# Nanobody variants against the nucleoid-associated protein BUCNMO_363

The target is the nucleoid-associated protein BUCNMO_363. The site is a largely acidic surface formed by helical residues and neighbouring strand and loop segments.

Target sequence: MFTKDKINNLMQQAQQMQDKMSQLQEEMAKIEVTGESGAGLVKVTINGIHNCKRVEIDQTLLEDDKEIIEDLATAAFNDAARRIAEEQKKRMSMLSTNTQIPTGFNFPFNF

Starting nanobody (VHH): DVQLVESGGGLVQPGGSLRLSCAASGFTSSRGFMGWFRQAPGKEREFIGAIYVRRGREFYAVSEWGRFTISRDNSKNTLYLQMNSLRPEDTAVYYCAAVPFPSSESPSSWDYWGQGTLVTVSS

Predicted complex (target, then binder):
């Protein structure tokens, strides 16, 4: 059995969560990392929402077997993905620390 | 289980040569890399070079041009690092590493590591 005020509070919490998620997505979209393989012969740049922005293949690699190019591209993508995951983890850790609200918690309100 | 055991480290005079060996056991991936890293005192672990196991294609960090050569003996599953024209700046612990999938030069991307062998270049 829900009151009108309780329903409004749940809707506000849902909206706040949607706003927070949208902000995080916008921030992650601005972060770019470059993964590398083959001592830099392949480079892959992705952003924090996993859009690939650029693949660079060194011209000297074009004379190697197709298989080497494919495996190095795989490695560069995986390196970029790992770097994005580290950035996301770091930023989520900072958000968890900052979203703990000691100022509101320190006031003498009895919860 | 994969084990990597380095050997061949020691004291060598400037200008000398040294060959490091890495005996690998349990590492059977043909699509992976085997490589060498080093860590000088007070510095981060640094990529030297690697070999793509399937084709024997060698990759080297730019800073090591012409002095170091990586090779592999497939019949013994042994990786080598030939170091020539050694300098005091080459003093470091040298690590053998392996990864079963194509990987980057970042140390965090490599799965298996030896315990290291110390190379000291000094008069």
């Amino acid at each position: 059995m829900f009151t009108k005020d309780k329903i409004n509070n749940l809707m506000q919490q849902a909206q706040q969560m949607q706003d927070k998620m949208s902000q995080l997505q916008e921030e992650m979209a601005k972060i770019e990392v470059t993964g590398e393989s083959g001592a830099g012969l392949v480079k892959v740049t992705i952003n924090g929402i996993h859009n690939c922005k650029r693949v660079e293949i060194d011209q000297t690699l074009l004379e190697d077997d197709k298989e080497i190019i494919e495996d190095l591209a795989t490695a560069a993508f995986n390196d970029a993905a790992r770097r994005i995951a580290e950035e996301q983890k770091k930023r989520m850790s900072m958000l968890s620390t900052n979203t703990q609200i000691p100022t509101g918690f320190n006031f003498p309100f009895n919860f | 289980d994969v084990q990597l055991v380095e050997s061949g480290g020691g004291l060598v005079q400037p200008g000398g040569s040294l060959r490091l060996s890495c005996a690998a056991s349990g590492f059977t991936s043909s699509r992976g890399f085997m490589g060498w890293f080093r860590q000088a005192p007070g510095k981060e672990r640094e990529f030297i070079g690697a070999i793509y196991v399937r084709r024997g294609r060698e990759f080297y960090a730019v800073s090591e041009w012409g002095r170091f050569t990586i090779s592999r003996d497939n019949s013994k599953n042994t990786l080598y690092l030939q170091m020539n024209s050694l300098r005091p700046e080459d003093t470091a612990v040298y690590y053998c590493a392996a990864v079963p999938f194509p990987s980057s030069e970042s140390p965090s991307s490599w799965d298996y590591w030896g315990q290291g062998t110390l190379v000291t270049v000094s008069s």

All structures and effects on binding are model predictions, with nothing measured experimentally. Numbering is sequential along each chain rather than by an antibody scheme.

Initially, the binder's CDR1 meets target Asp71 and Leu72. CDR2 faces the stretch from Asp64 to Asp71 and the Gly38–Ala39 loop, while CDR3 reaches Asp71, Asp79 and Arg82.

## Candidate 1

With Arg54Ser in CDR2 and Ser103Ala and Ser106Asp in CDR3, predicted affinity increases over the start. Position 54 loses its salt bridge to target Glu67, and position 103 remains marginal. Asp106 turns a hydrogen bond with target Arg82 into a salt bridge, although it lies near the like-charged Asp79. Individual contributions are unresolved, and all three changes pass into the current lead.

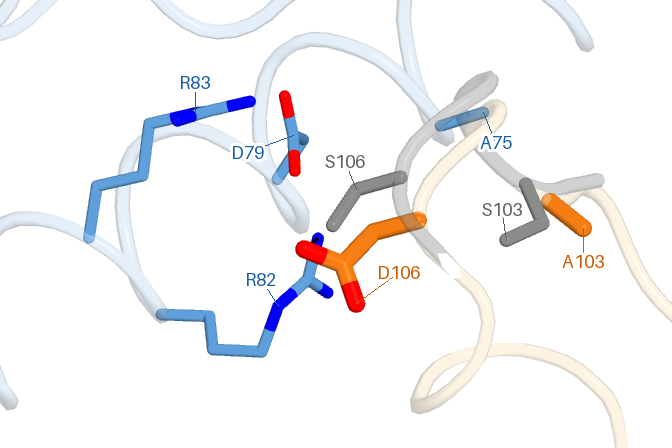
Ser106Asp and Ser103Ala near target Ala75, Asp79, Arg82 and Arg83, with old side chains gray, new ones orange and target residues blue. These views use one predicted model apiece and draw its polar contacts as dashes; only those that persist from model to model count as bonds in the text.

## Candidate 2

Ser104Arg and Asp106Trp, both in CDR3, decrease predicted affinity. Ser104 hydrogen-bonds to target Asp79 and Arg82, whereas arginine only grazes Ala75 and Asn78. Trp106 gives up the Arg82 salt bridge and lies against target Ser37–Ala39, where binder Glu105 loses its hydrogen bonds. The added bulk seems a poor substitute for these polar contacts.

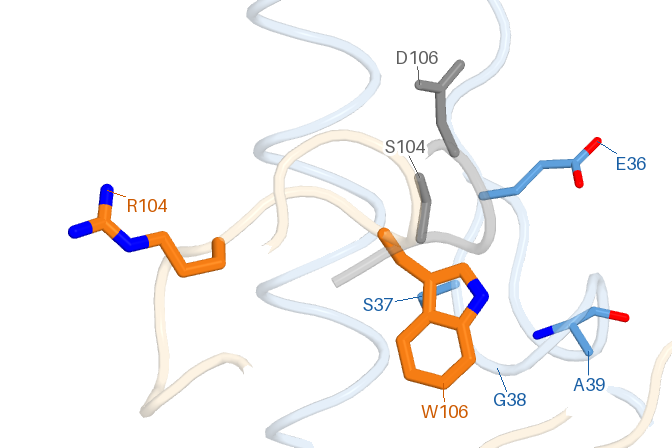
Asp106Trp and Ser104Arg near target Glu36–Ala39, with the old binder superposed on the new pose.

## Candidate 3

Reverting one CDR3 position, Asp106Ser, leaves predicted affinity about the same. A hydrogen bond replaces the salt bridge to target Arg82, and relief of repulsion from Asp79 may offset that loss. The current lead keeps Asp106.

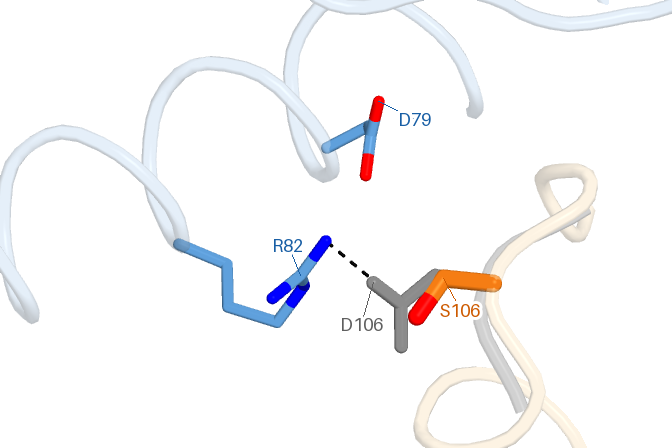
Asp106Ser beside target Asp79 and Arg82.

## Candidate 4

Combining Tyr52Leu and Arg57His in CDR2 with Ser108Gln in CDR3 sharply decreases predicted affinity. In the current lead, Tyr52 and Arg57 both rest against target Ile68 and bond to Asp71 and Asp64, respectively, while Ser108 hydrogen-bonds to Arg82. The variant cannot be placed reliably, so loss of the tyrosine hydroxyl and arginine charge is only a possible explanation.

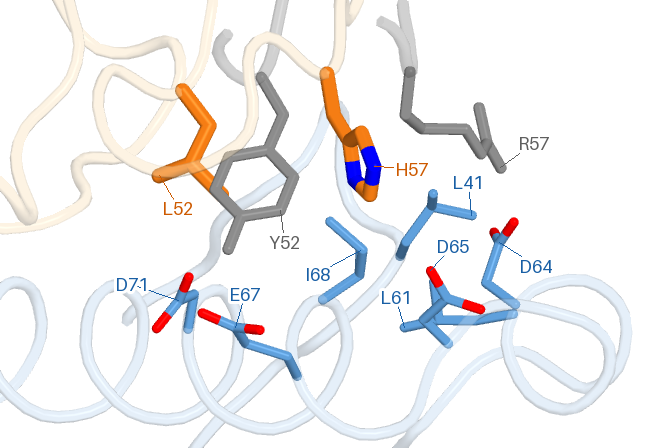
Arg57His and Tyr52Leu near target Asp64, Ile68 and Asp71.

## Candidate 5

Arg31His (CDR1), Arg55Ala (CDR2) and Ser108Glu (CDR3) make little difference to predicted affinity. His31 holds target Asp71 by a hydrogen bond instead of a salt bridge, Ala55 loses the bridges to Asp65 and Glu67, and Glu108 drops the hydrogen bond to Arg82. New packing of binder Tyr52 against Asp71 and Phe59 against Ile68 may compensate. The changes are not retained.

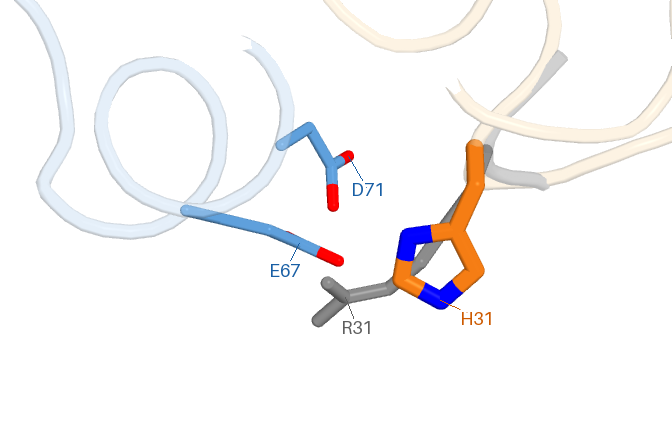
Arg31His beside target Glu67 and Asp71.

## Candidate 6

With Ser104Ile and Glu105Asn in CDR3, predicted affinity decreases. Isoleucine lacks the hydroxyl that serine offers target Asp79 and Arg82, and asparagine may be too short to reach the Gly38 and Ala39 backbone as glutamate does. The variant's binding geometry is uncertain, leaving both explanations tentative.

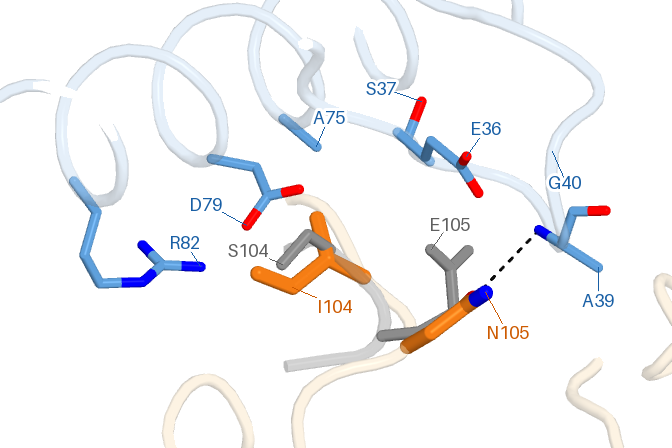
Ser104Ile and Glu105Asn near target Ser37, Ala39, Asp79 and Arg82.

## Candidate 7

The CDR2 pair Tyr52Arg and Arg55Trp produces a large decrease in predicted affinity, and no dependable complex emerges. Position 52 loses the ring that lies against target Ile68, while tryptophan cannot reproduce the salt bridges from Arg55 to target Asp65 and Glu67. Since candidate 5 tolerates losing those bridges, the missing tyrosine or tryptophan's bulk seems the likelier cause.

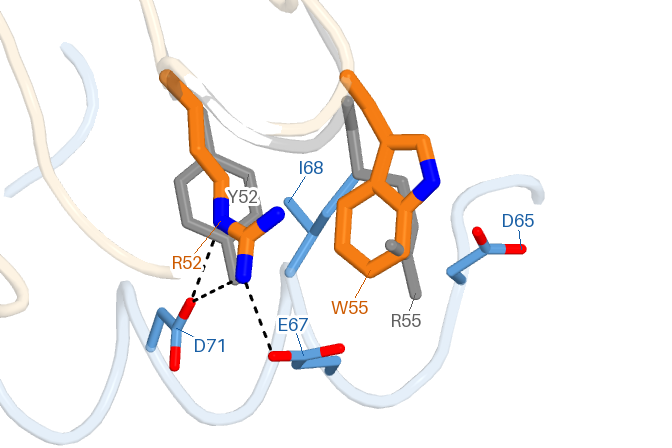
Arg55Trp and Tyr52Arg near target Asp65, Glu67, Ile68 and Asp71.

## Candidate 8

Tyr52Asp in CDR2, together with Ser104Thr and Glu105Arg in CDR3, decreases predicted affinity. Asp52 scarcely reaches target Ile68 and loses the Asp71 hydrogen bond. Thr104 touches target Glu36 and Asp79 without serine's hydrogen bonds. Arg105 trades the bonds to the target loop for a salt bridge and backbone hydrogen bond with Glu36, and binder Arg55 shifts its charge pairing to Asp71. The new pairings apparently do not cover the losses.

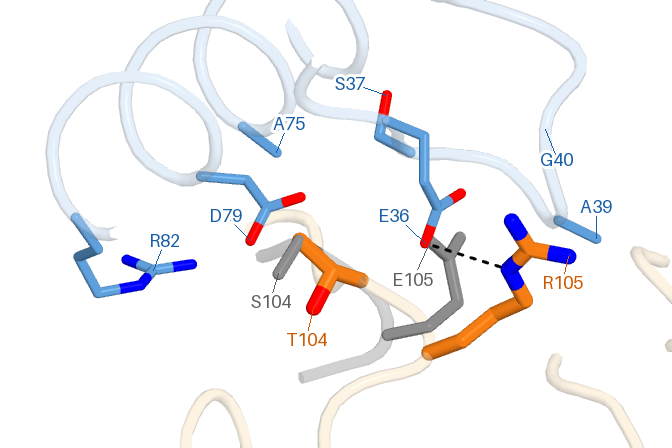
Glu105Arg and Ser104Thr near target Glu36, Ala39, Asp79 and Arg82.

## Candidate 9

When CDR3 carries Pro102Leu and Glu105Phe, predicted affinity decreases steeply. Pro102 sits against target Asp71, Thr74 and Ala75 and may stiffen the binder's loop, while phenylalanine cannot make glutamate's side-chain hydrogen bonds. Either change could be responsible, as the new contacts cannot be assigned.

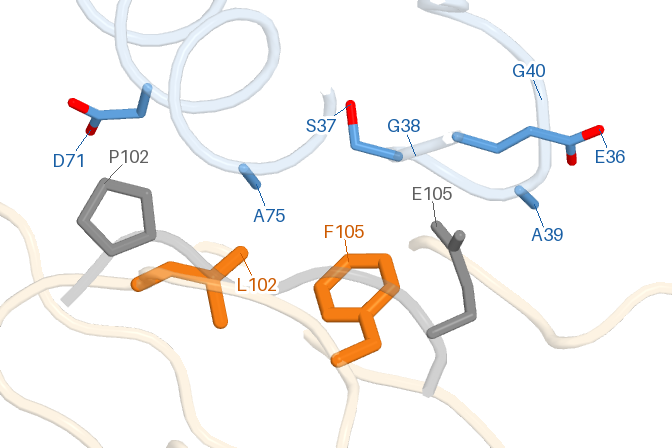
Glu105Phe and Pro102Leu near target Gly38, Ala39, Asp71 and Ala75.

## Candidate 10

Pro102His alone decreases predicted affinity. The variant's placement is uncertain, but the result suggests that compact, rigid proline suits the target helix around Asp71, Thr74 and Ala75 better than a larger polar ring does.

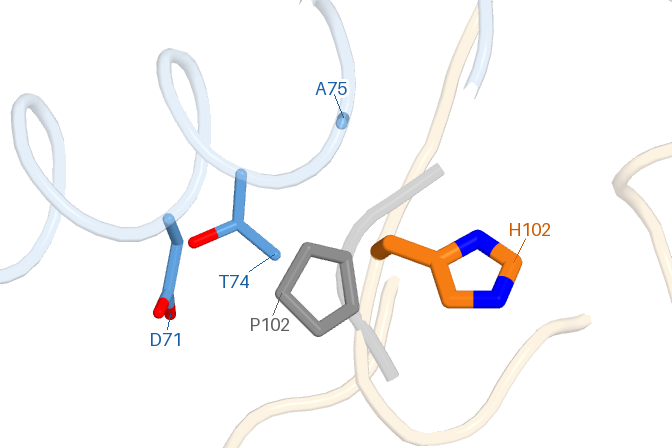
Pro102His near target Asp71, Thr74 and Ala75, with the variant superposed on the earlier pose.

## Candidate 11

The single CDR2 change Phe59Leu greatly decreases predicted affinity. Phe59 covers a nonpolar patch formed by target Gly38, Leu41 and Leu72. Leucine is also hydrophobic but probably lacks the reach and flat surface to fill it, although no trustworthy structure is available to confirm this.

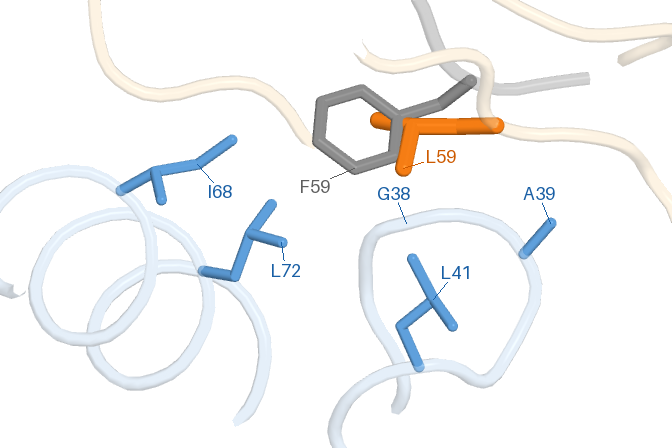
Phe59Leu near target Gly38, Leu41 and Leu72.

## Candidate 12

Arg57Tyr in CDR2, with Ser104Gly and Asp106Pro in CDR3, brings a large decrease in predicted affinity. These changes remove the side chains that bond to target Asp64, Asp79 and Arg82, and glycine and proline may also reshape CDR3. How the variant would sit remains unresolved.

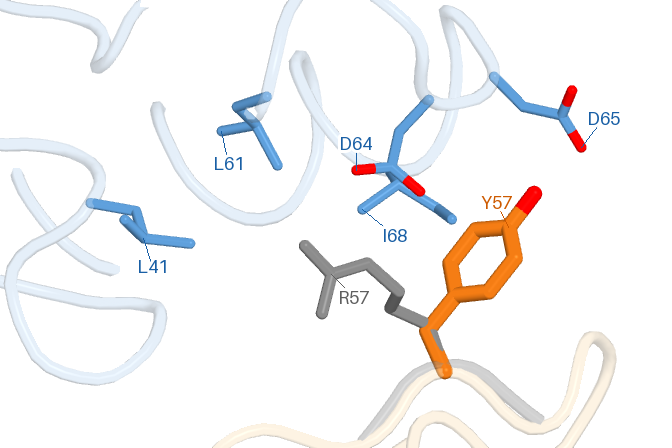
Arg57Tyr near target Asp64 and Ile68, with the variant overlaid on the earlier pose.

## Candidate 13

With Arg57Asp and Phe59Leu in CDR2 and Ala103Thr in CDR3, predicted affinity decreases sharply, and the model finds no reliable arrangement. Asp57 could repel target Asp64, arginine's former partner, whereas Ala103 has little contact to lose. Phe59Leu is very damaging alone, so the other changes cannot be judged.

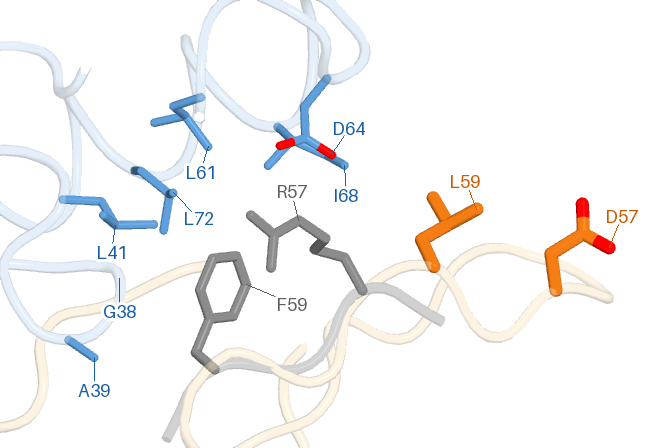
Phe59Leu and Arg57Asp near target Leu41, Asp64, Ile68 and Leu72, with the variant superposed on the earlier pose.

## Candidate 14

Glu105Ser in CDR3 increases predicted affinity. Glutamate bonds to the backbone of target Gly38 and Ala39, while serine instead hydrogen-bonds to Glu36, partly through backbone. Binder Phe101 gains packing against target Asp71 and Thr74, and Ser104 against Glu36, although Ser104 and Ser108 release Arg82. A small neutral side chain may let CDR3 settle better on this acidic surface. This candidate becomes the current lead.

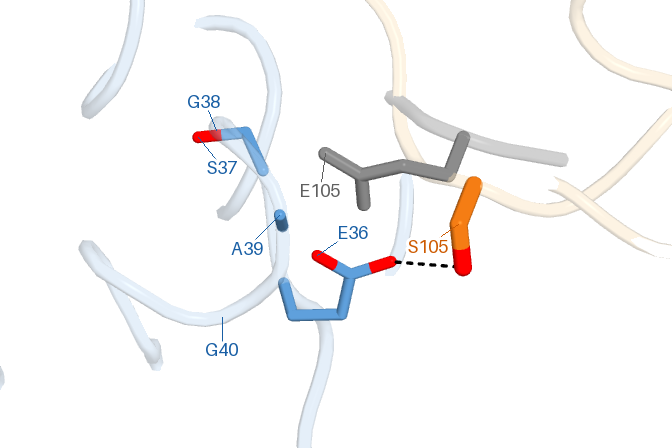
Glu105Ser beside target Glu36–Gly40.

## Candidate 15

After Phe33Glu in CDR1 and Arg55Lys in CDR2, predicted affinity increases. Position 33 loses most of its contact with target Leu72. Lys55 retains the Asp65 salt bridge and Ile68 packing but releases Glu67, which now hydrogen-bonds to binder Ser54. Binder Tyr52 gains packing against Asp71, and Asp106 no longer lies close to Asp79. These indirect adjustments may explain the gain, though neither change is isolated. Both enter the current lead.

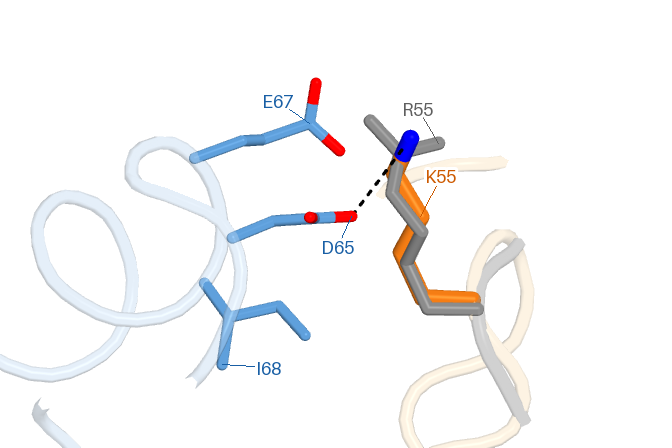
Arg55Lys beside target Asp65, Glu67 and Ile68.

## Candidate 16

Tyr52Asn in CDR2 and Ser104Arg in CDR3 greatly decrease predicted affinity. Asn52 still touches target Ile68 but loses tyrosine's hydrogen bonds and packing with Glu67 and Asp71. Arg104 forms salt bridges to target Glu36 and Asp79, yet approaches the positive Arg83, and binder Ser105 loses its backbone hydrogen bond. The added charge pairs appear insufficient to compensate.

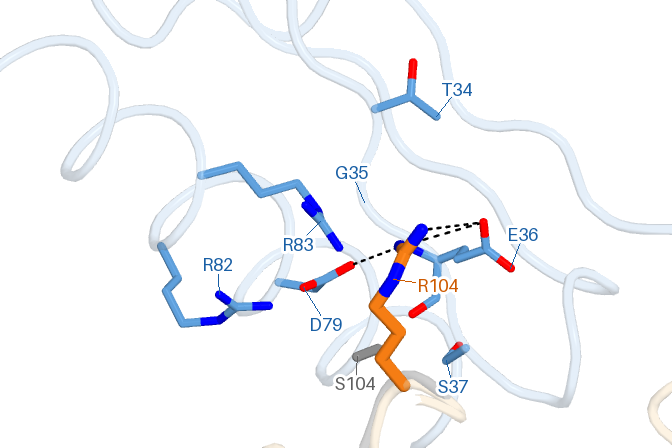
Ser104Arg near target Glu36, Asp79, Arg82 and Arg83.

## Final design and target preferences

Candidate 15 is the best overall, with predicted affinity far above the start. It carries Phe33Glu, Arg54Ser, Arg55Lys, Ser103Ala, Glu105Ser and Ser106Asp.

Final sequence: DVQLVESGGGLVQPGGSLRLSCAASGFTSSRGEMGWFRQAPGKEREFIGAIYVSKGREFYAVSEWGRFTISRDNSKNTLYLQMNSLRPEDTAVYYCAAVPFPASSDPSSWDYWGQGTLVTVSS

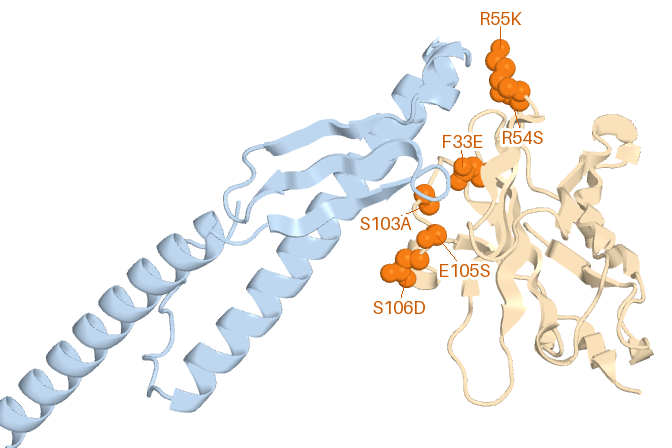
The final complex, with the target pale blue, the binder pale orange and side chains differing from the start shown as orange spheres.

The predictions most directly favor three binder features: aromatic Phe59 over target Leu41 and Leu72, compact Pro102 against the helix, and small polar Ser105 beside Glu36. They also favor keeping Tyr52 against target Glu67, Ile68 and Asp71, positive Arg57 at Asp64, and Ser104 at Asp79, although this evidence comes from combined changes.

Binder position 106 accepts aspartate or serine opposite Arg82, and the salt bridges from positions 31, 54 and 55 appear dispensable in the combinations tried. The predictions argue against shrinking Phe59, replacing Tyr52 or Arg57, or enlarging positions 102 and 104. Although the site is acidic, they favor close fit and hydrogen bonding over simply adding positive charge.